Q: The target is the PRC barrel domain of ribosome maturation factor RimM from Burkholderia thailandensis.

Target sequence: ADEFYWVDLIGLDVVNEAGVALGKVADMIDNGVHSIMRVEYPATGKDGRPTTGERLIPFVGVYVKAVEQAAGRIVVDWEADY

Starting binder: RKKKKVSLDSGKKDPKKIKIIAKAAEKLLNYYRKNKGGKGGKGLEAFFEEVTSDIDDDDDDQIKIMLKVIMQILEKAKSPEEAEEKVNKLLNN

Predicted structure:
């Protein structure tokens, strides 16, 4: 089936269909409509210091194209920009 | 204790929340379109706060999270047409 436990998704690498790494799933959020992956990635702050960026990617088939648990990754239709 | 599950095509669809989100999304899209794709980003963020201020408190965090996802889409979109398409796909799935 296509059901997944939240604990099994947390920590997976998130990549887009072009192979660009988007970060790792840090948490799952239930907003009453969809489950949302909170994806954290290393970023650079305004002062040039390392910081943590955040992406909110809806866990739905429109955006999530594959969940490859054995490979430790989730493939999404999502852009790295922004 | 109880493990939470998620499915790709069976989001929890609360009709009341969907209606609230859809109305707010329409307002955000109209503002985005009028303000040339949100380049005046401070205006869009301030309008987001105005739109969310009337939402009931107990369910507001869930609705606000979805609206933040929509804001993310608006910031990524290259045109108002792309923004509307992606927001509609999100809300209809």
């Amino acid at each position: 089936a296509d059901e997944f436990y939240w604990v099994d998704l947390i920590g997976l690498d998130v990549v887009n269909e072009a192979g660009v790494a988007l970060g790792k799933v840090a948490d799952m959020i239930d907003n009453g409509v969809h489950s949302i992956m909170r994806v954290e990635y290393p970023a650079t702050g305004k002062d040039g210091r390392p910081t943590t960026g955040e992406r909110l990617i809806p866990f739905v088939g429109v955006y999530v194209k594959a969940v490859e648990q054995a490979a430790g990754r989730i493939v999404v239709d999502w852009e790295a920009d922004y | 204790r109880k493990k939470k599950k998620v499915s790709l095509d069976s989001g929890k669809k609360d009709p009341k929340k969907i209606k609230i989100i859809a109305k707010a999304a329409e307002k955000l899209l109209n503002y985005y379109r009028k303000n040339k794709g949100g380049k005046g980003g401070k205006g869009l963020e301030a309008f987001f706060e105005e739109v969310t201020s009337d939402i009931d408190d107990d369910d507001d965090d869930q609705i606000k999270i979805m609206l933040k996802v929509i804001m993310q889409i608006l910031e990524k979109a290259k045109s108002p047409e792309e923004a509307e398409e992606k927001v509609n796909k999100l809300l209809n799935n």

All structures and binding effects here come from computation, not measurement.

Q: In the binder's third helix, I65 touches target I29 and N31, and V69 meets target I36, L56 and P58. Predicted gain, loss or no change from I65F/V69I?

A: Loss. The mutant has no reliable docked position. The larger side chains may crowd the interface, though neither is tested alone. The starting design remains the running best.

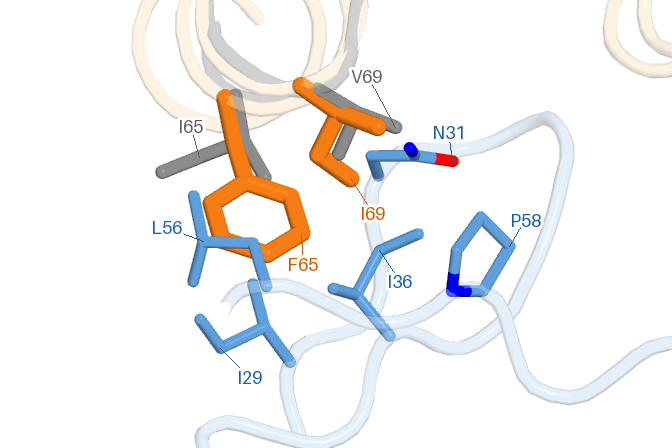
I65F/V69I overlaid on the earlier pose near target I29, N31, I36, L56 and P58, with old side chains gray, new ones orange and target residues blue. In every panel, a dashed line is a polar contact in that particular model; the discussion ignores those that don't recur across predictions.

Q: The binder's last residue, N93, rests against target V62. Is N93E expected to increase affinity?

A: No; no change is expected. Glutamate keeps that contact, and its charge finds no partner. The mutation is dropped.

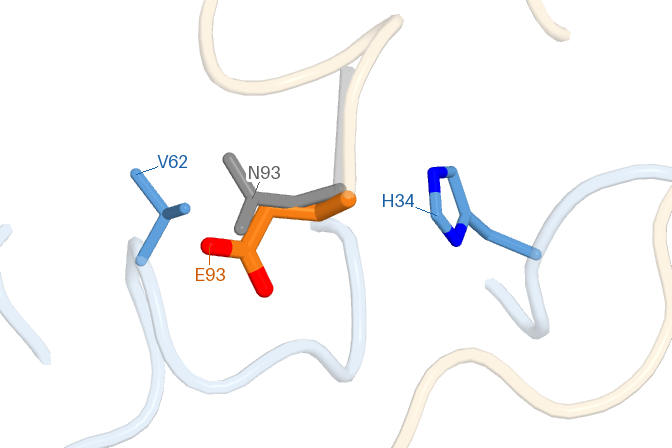
N93E with target H34 and V62.

Q: Binder K76, in the third helix, lies against target W78 and Y82. Should I expect K76Q to boost binding?

A: Yes, a large boost is likely. Glutamine keeps both neighbors and hydrogen-bonds to the backbone of target E79. Nearby, binder Q72 hydrogen-bonds to Y82, and binder I73 reaches target Y63 and W78. The shorter, neutral amide probably lets the helix settle against these aromatics. This becomes the running best.

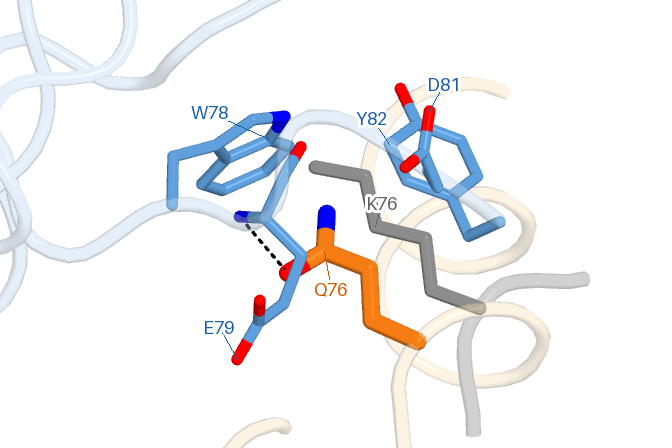
K76Q with target W78, E79, D81 and Y82.

Q: Binder K17, in the first helix, grazes the target's N31–V33 loop, while V69 sits against target I36, L56 and P58. Predicted gain, loss or no change from K17T/V69K?

A: A large loss, so the pair is discarded. The binder docks differently, and neither new residue holds a lasting contact. Burying lysine's charge in a hydrophobic patch is a plausible cause, though K17T may contribute.

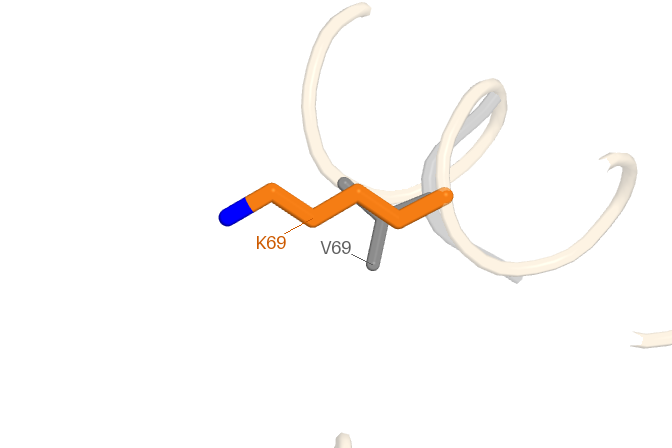
V69K, with the old binder overlaid on the new pose and no target residue close enough to draw.

Q: Binder Q62, in the third helix, touches target N31, and the backbone of binder K86, in the fourth, hydrogen-bonds to target Y63. Is Q62D/K86R expected to increase affinity?

A: Yes, an increase is expected, and both carry forward. D62 stays against N31. R86 keeps the backbone bond, leans on Y63, and adds a salt bridge and a hydrogen bond with target D77. Arginine's reach may explain the gain despite lost contacts with target Y82, but the mutations share the credit.

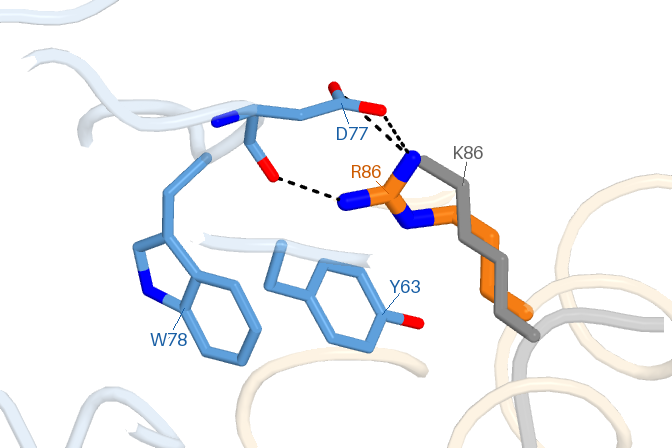
K86R with target Y63, D77 and W78.

Q: Binder I73, in the third helix, touches target W78. Binder L90, in the fourth, nestles against target H34, P58 and Y63. Should I expect I73L/L90A to boost binding?

A: No, expect a steep decline. L73 still meets W78, but A90, despite backbone hydrogen bonds, loses the packing against H34 and P58. Alanine probably leaves a hollow, though I73L could also matter. Neither is kept.

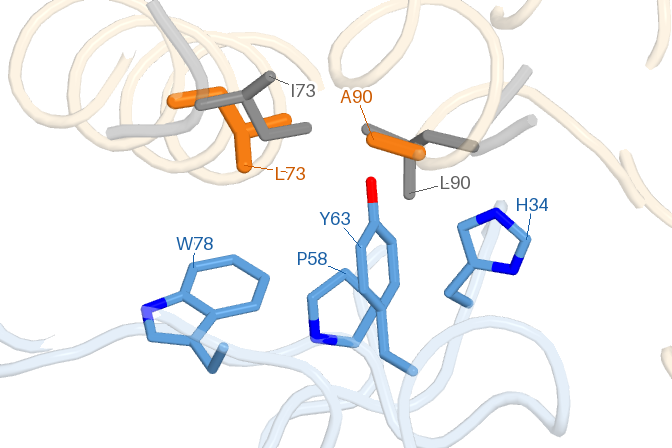
I73L/L90A with target H34, P58, Y63 and W78.

Q: Binder D9, in a loop, sits near the like-charged target D2. Binder M66, in the third helix, touches target N31, V33 and H34. Predicted gain, loss or no change from D9L/M66E?

A: Gain, giving a new running best. L9 rests against D2, binder L8 gains a backbone hydrogen bond there, and E66 hydrogen-bonds to N31 and H34. Relieved repulsion and better polar pairing could each help.

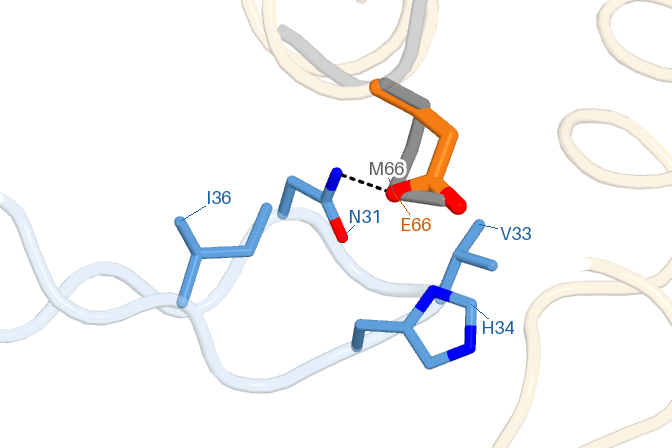
M66E with target N31, V33, H34 and I36.

Q: Binder S7, on its strand, skims target D2, E3 and F59. Binder Q76 touches target W78 and bonds to the E79 backbone. Is S7A/Q76Y expected to increase affinity?

A: No; a decrease is expected, and both are dropped. A7 remains marginal, while Y76 trades W78 and E79 for target D81 and Y82. Losing glutamine's hydrogen bond may be the cost, although S7A is not excluded.

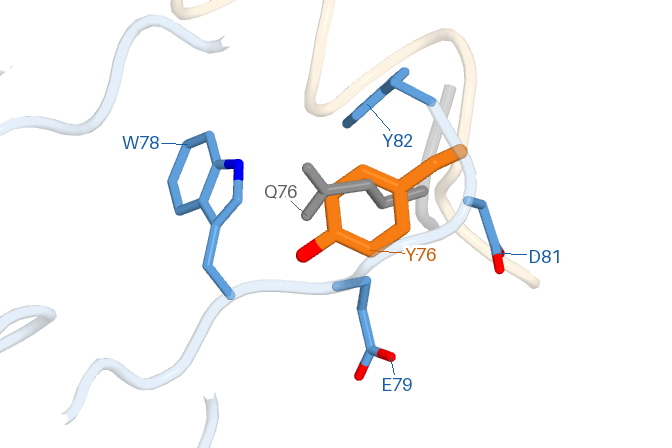
Q76Y with target W78, E79, D81 and Y82.

Q: Binder N93 still touches target V62. Should I expect N93Q to boost binding?

A: No, expect no change. Glutamine also reaches target V60, but contacts elsewhere are both gained and lost. This chain end seems tolerant of polar swaps, and N93 stays.

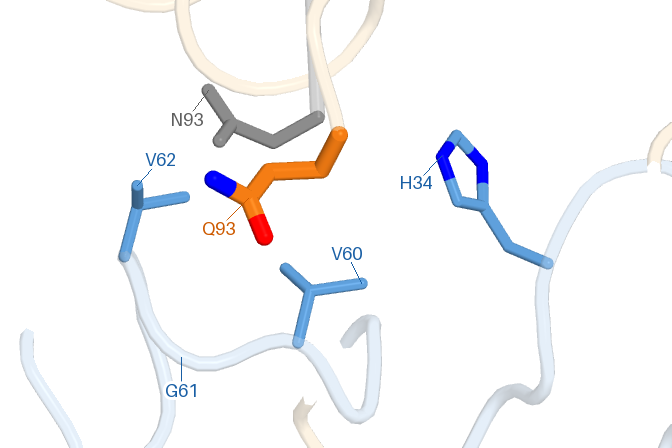
N93Q with target H34, V60, G61 and V62.

Q: Binder Q72, in the third helix, touches target R55, L56 and W78 and hydrogen-bonds to the L56 backbone. Binder R86 pairs with target D77. Predicted gain, loss or no change from Q72M/R86W?

A: A large loss, so neither is retained. M72 loses the hydrogen bond and W78, while W86 keeps Y63 but loses D77. These hydrophobic replacements apparently cannot make up for the polar anchors they remove.

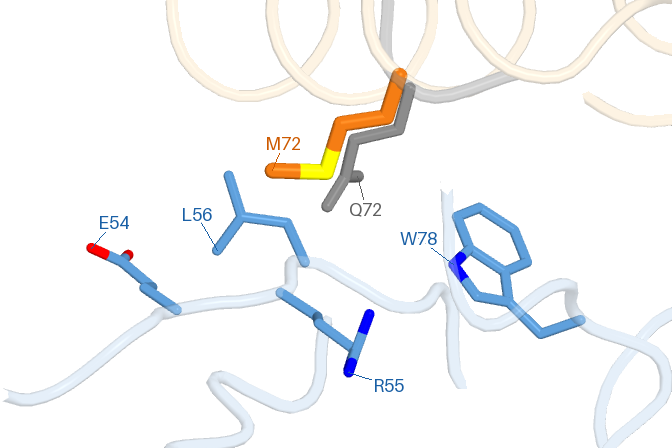
Q72M with target E54, R55, L56 and W78.

Q: Binder K3, in the opening loop, touches target Y5. Binder A22 and G41, in the first and second helices, make no lasting target contact. Is K3H/A22I/G41K expected to increase affinity?

A: Yes, an increase is expected, and all three join the running best. H3 still touches Y5, while I22 and K41 stay off the interface. The contacts don't explain the gain.

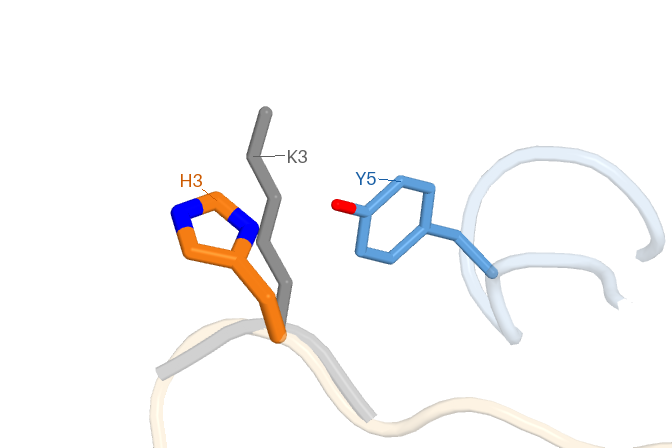
K3H with target Y5.

Q: Binder V6, on the strand, pairs with the backbone of target F4 and nestles among target F4, W6, S35 and F59. V69 still meets target I36, L56 and P58. Should I expect V6T/V69Q to boost binding?

A: No, expect a sharp decline. T6 hydrogen-bonds to S35 but loses its packing against F4, and Q69 keeps valine's neighbors. Both put polar groups into largely hydrophobic sites, probably at a cost in shedding water. The valines stay.

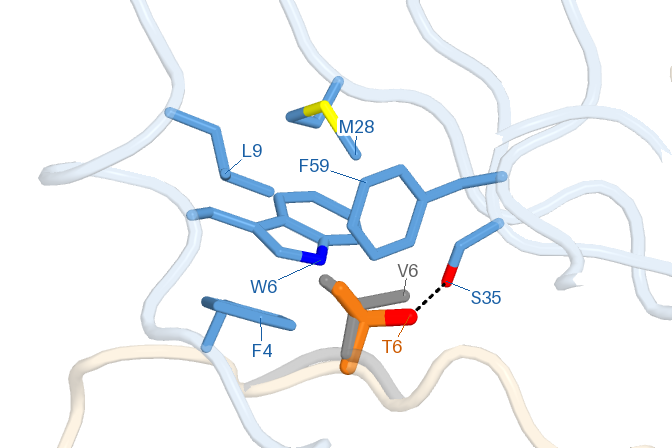
V6T with target F4, W6, L9, M28, S35 and F59.

Q: Binder V6 occupies that aromatic pocket, E66 hydrogen-bonds to target N31 and H34, and K89, in the fourth helix, touches target V62 and forms a salt bridge with D77. Predicted gain, loss or no change from V6Y/E66T/K89W?

A: A large loss, and all are discarded. Y6 reaches target L9 and M28 but loses its packing against F4, T66 loses H34, and W89 gives up D77 while reaching V60. An overfilled pocket or the missing polar bonds could be responsible.

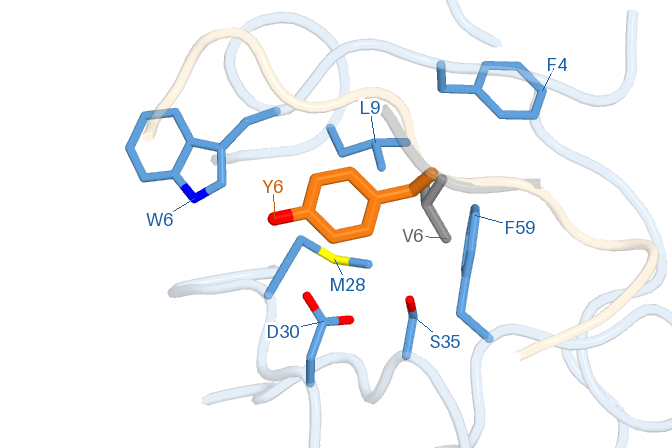
V6Y with target F4, W6, L9, M28, D30, S35 and F59.

Q: Binder K12, in a loop, only brushes target G32, and N93 touches target V62. Is K12P/N93Q expected to increase affinity?

A: No; no change is expected. P12 remains peripheral, Q93 again reaches V60, and binder K89 loses its salt bridge. Neither mutated side chain seems important, and the running best stands.

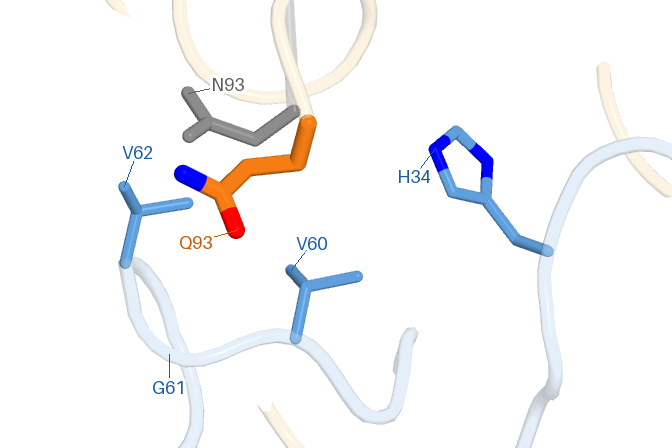
N93Q with target H34, V60, G61 and V62.

Q: Binder K4, just before the strand, lies against target W6, and their backbones hydrogen-bond. Binder E75, in the third helix, has no lasting contact. Should I expect K4R/E75N to boost binding?

A: No, expect no change, so neither carries forward. R4 keeps W6 and adds a salt bridge with target D30, while N75 grazes target D81. Binder K89 loses its own bridge, perhaps offsetting the new one.

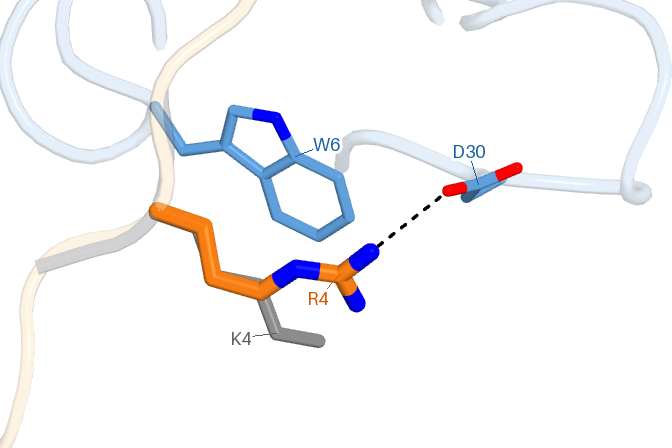
K4R with target W6 and D30.

Q: Binder loop residues K2 and I55 have no lasting target contact, while K89 meets target V62 and D77. Predicted gain, loss or no change from K2L/I55L/K89A?

A: No change, and they are dropped. L2 skims target V7, L55 stays clear, and A89 only brushes V62. Losing the D77 salt bridge without a net penalty suggests that K89 is dispensable.

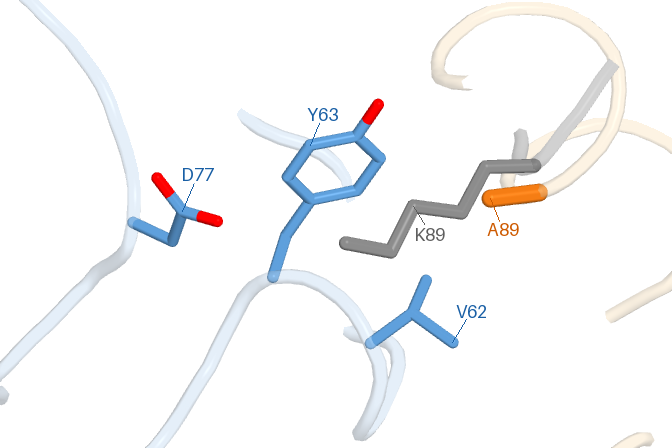
K89A with target V62, Y63 and D77.

Q: Which design is best overall?

A: The one carrying K3H/D9L/A22I/G41K/Q62D/M66E/K76Q/K86R. It is predicted to bind far better than the start, with a confidently modelled interface.

Final binder: RKHKKVSLLSGKKDPKKIKIIIKAAEKLLNYYRKNKGGKGKKGLEAFFEEVTSDIDDDDDDDIKIELKVIMQILEQAKSPEEAEERVNKLLNN

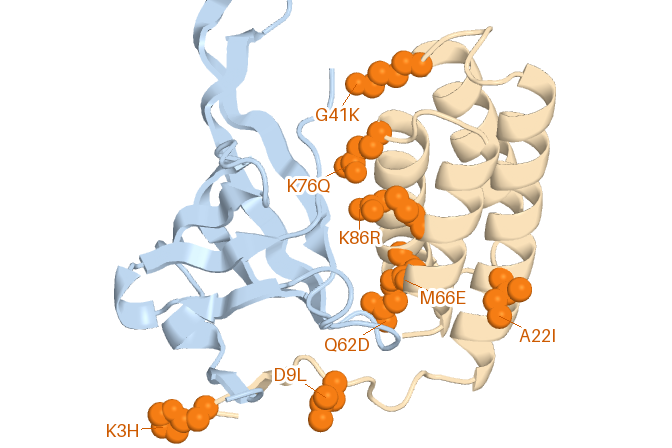
The final complex, with the target pale blue, the binder pale orange and side chains that differ from the start as orange spheres.

Q: What does this target want from a binder?

A: The predictions favor snug hydrophobic side chains at the core: binder V6 on a strand paired with target F4, L8 against target F59 and V64, I65 and V69 along target I29, I36 and L56, and L90 against target H34 and P58.

Around these, they favor well-placed polar groups: binder E66 for target N31 and H34, Q72 and Q76 for the target backbone at L56 and E79, and R86 for target D77. Binder positions 12, 89 and 93 appear forgiving.

They argue against bulkier or polar residues at binder positions 6 and 69, shrinking L90, replacing the polar anchors with hydrophobic ones, and placing an acid beside target D2. Only Q76 has a predicted benefit shown in isolation; the other preferences rest on combined mutations or modelled contacts.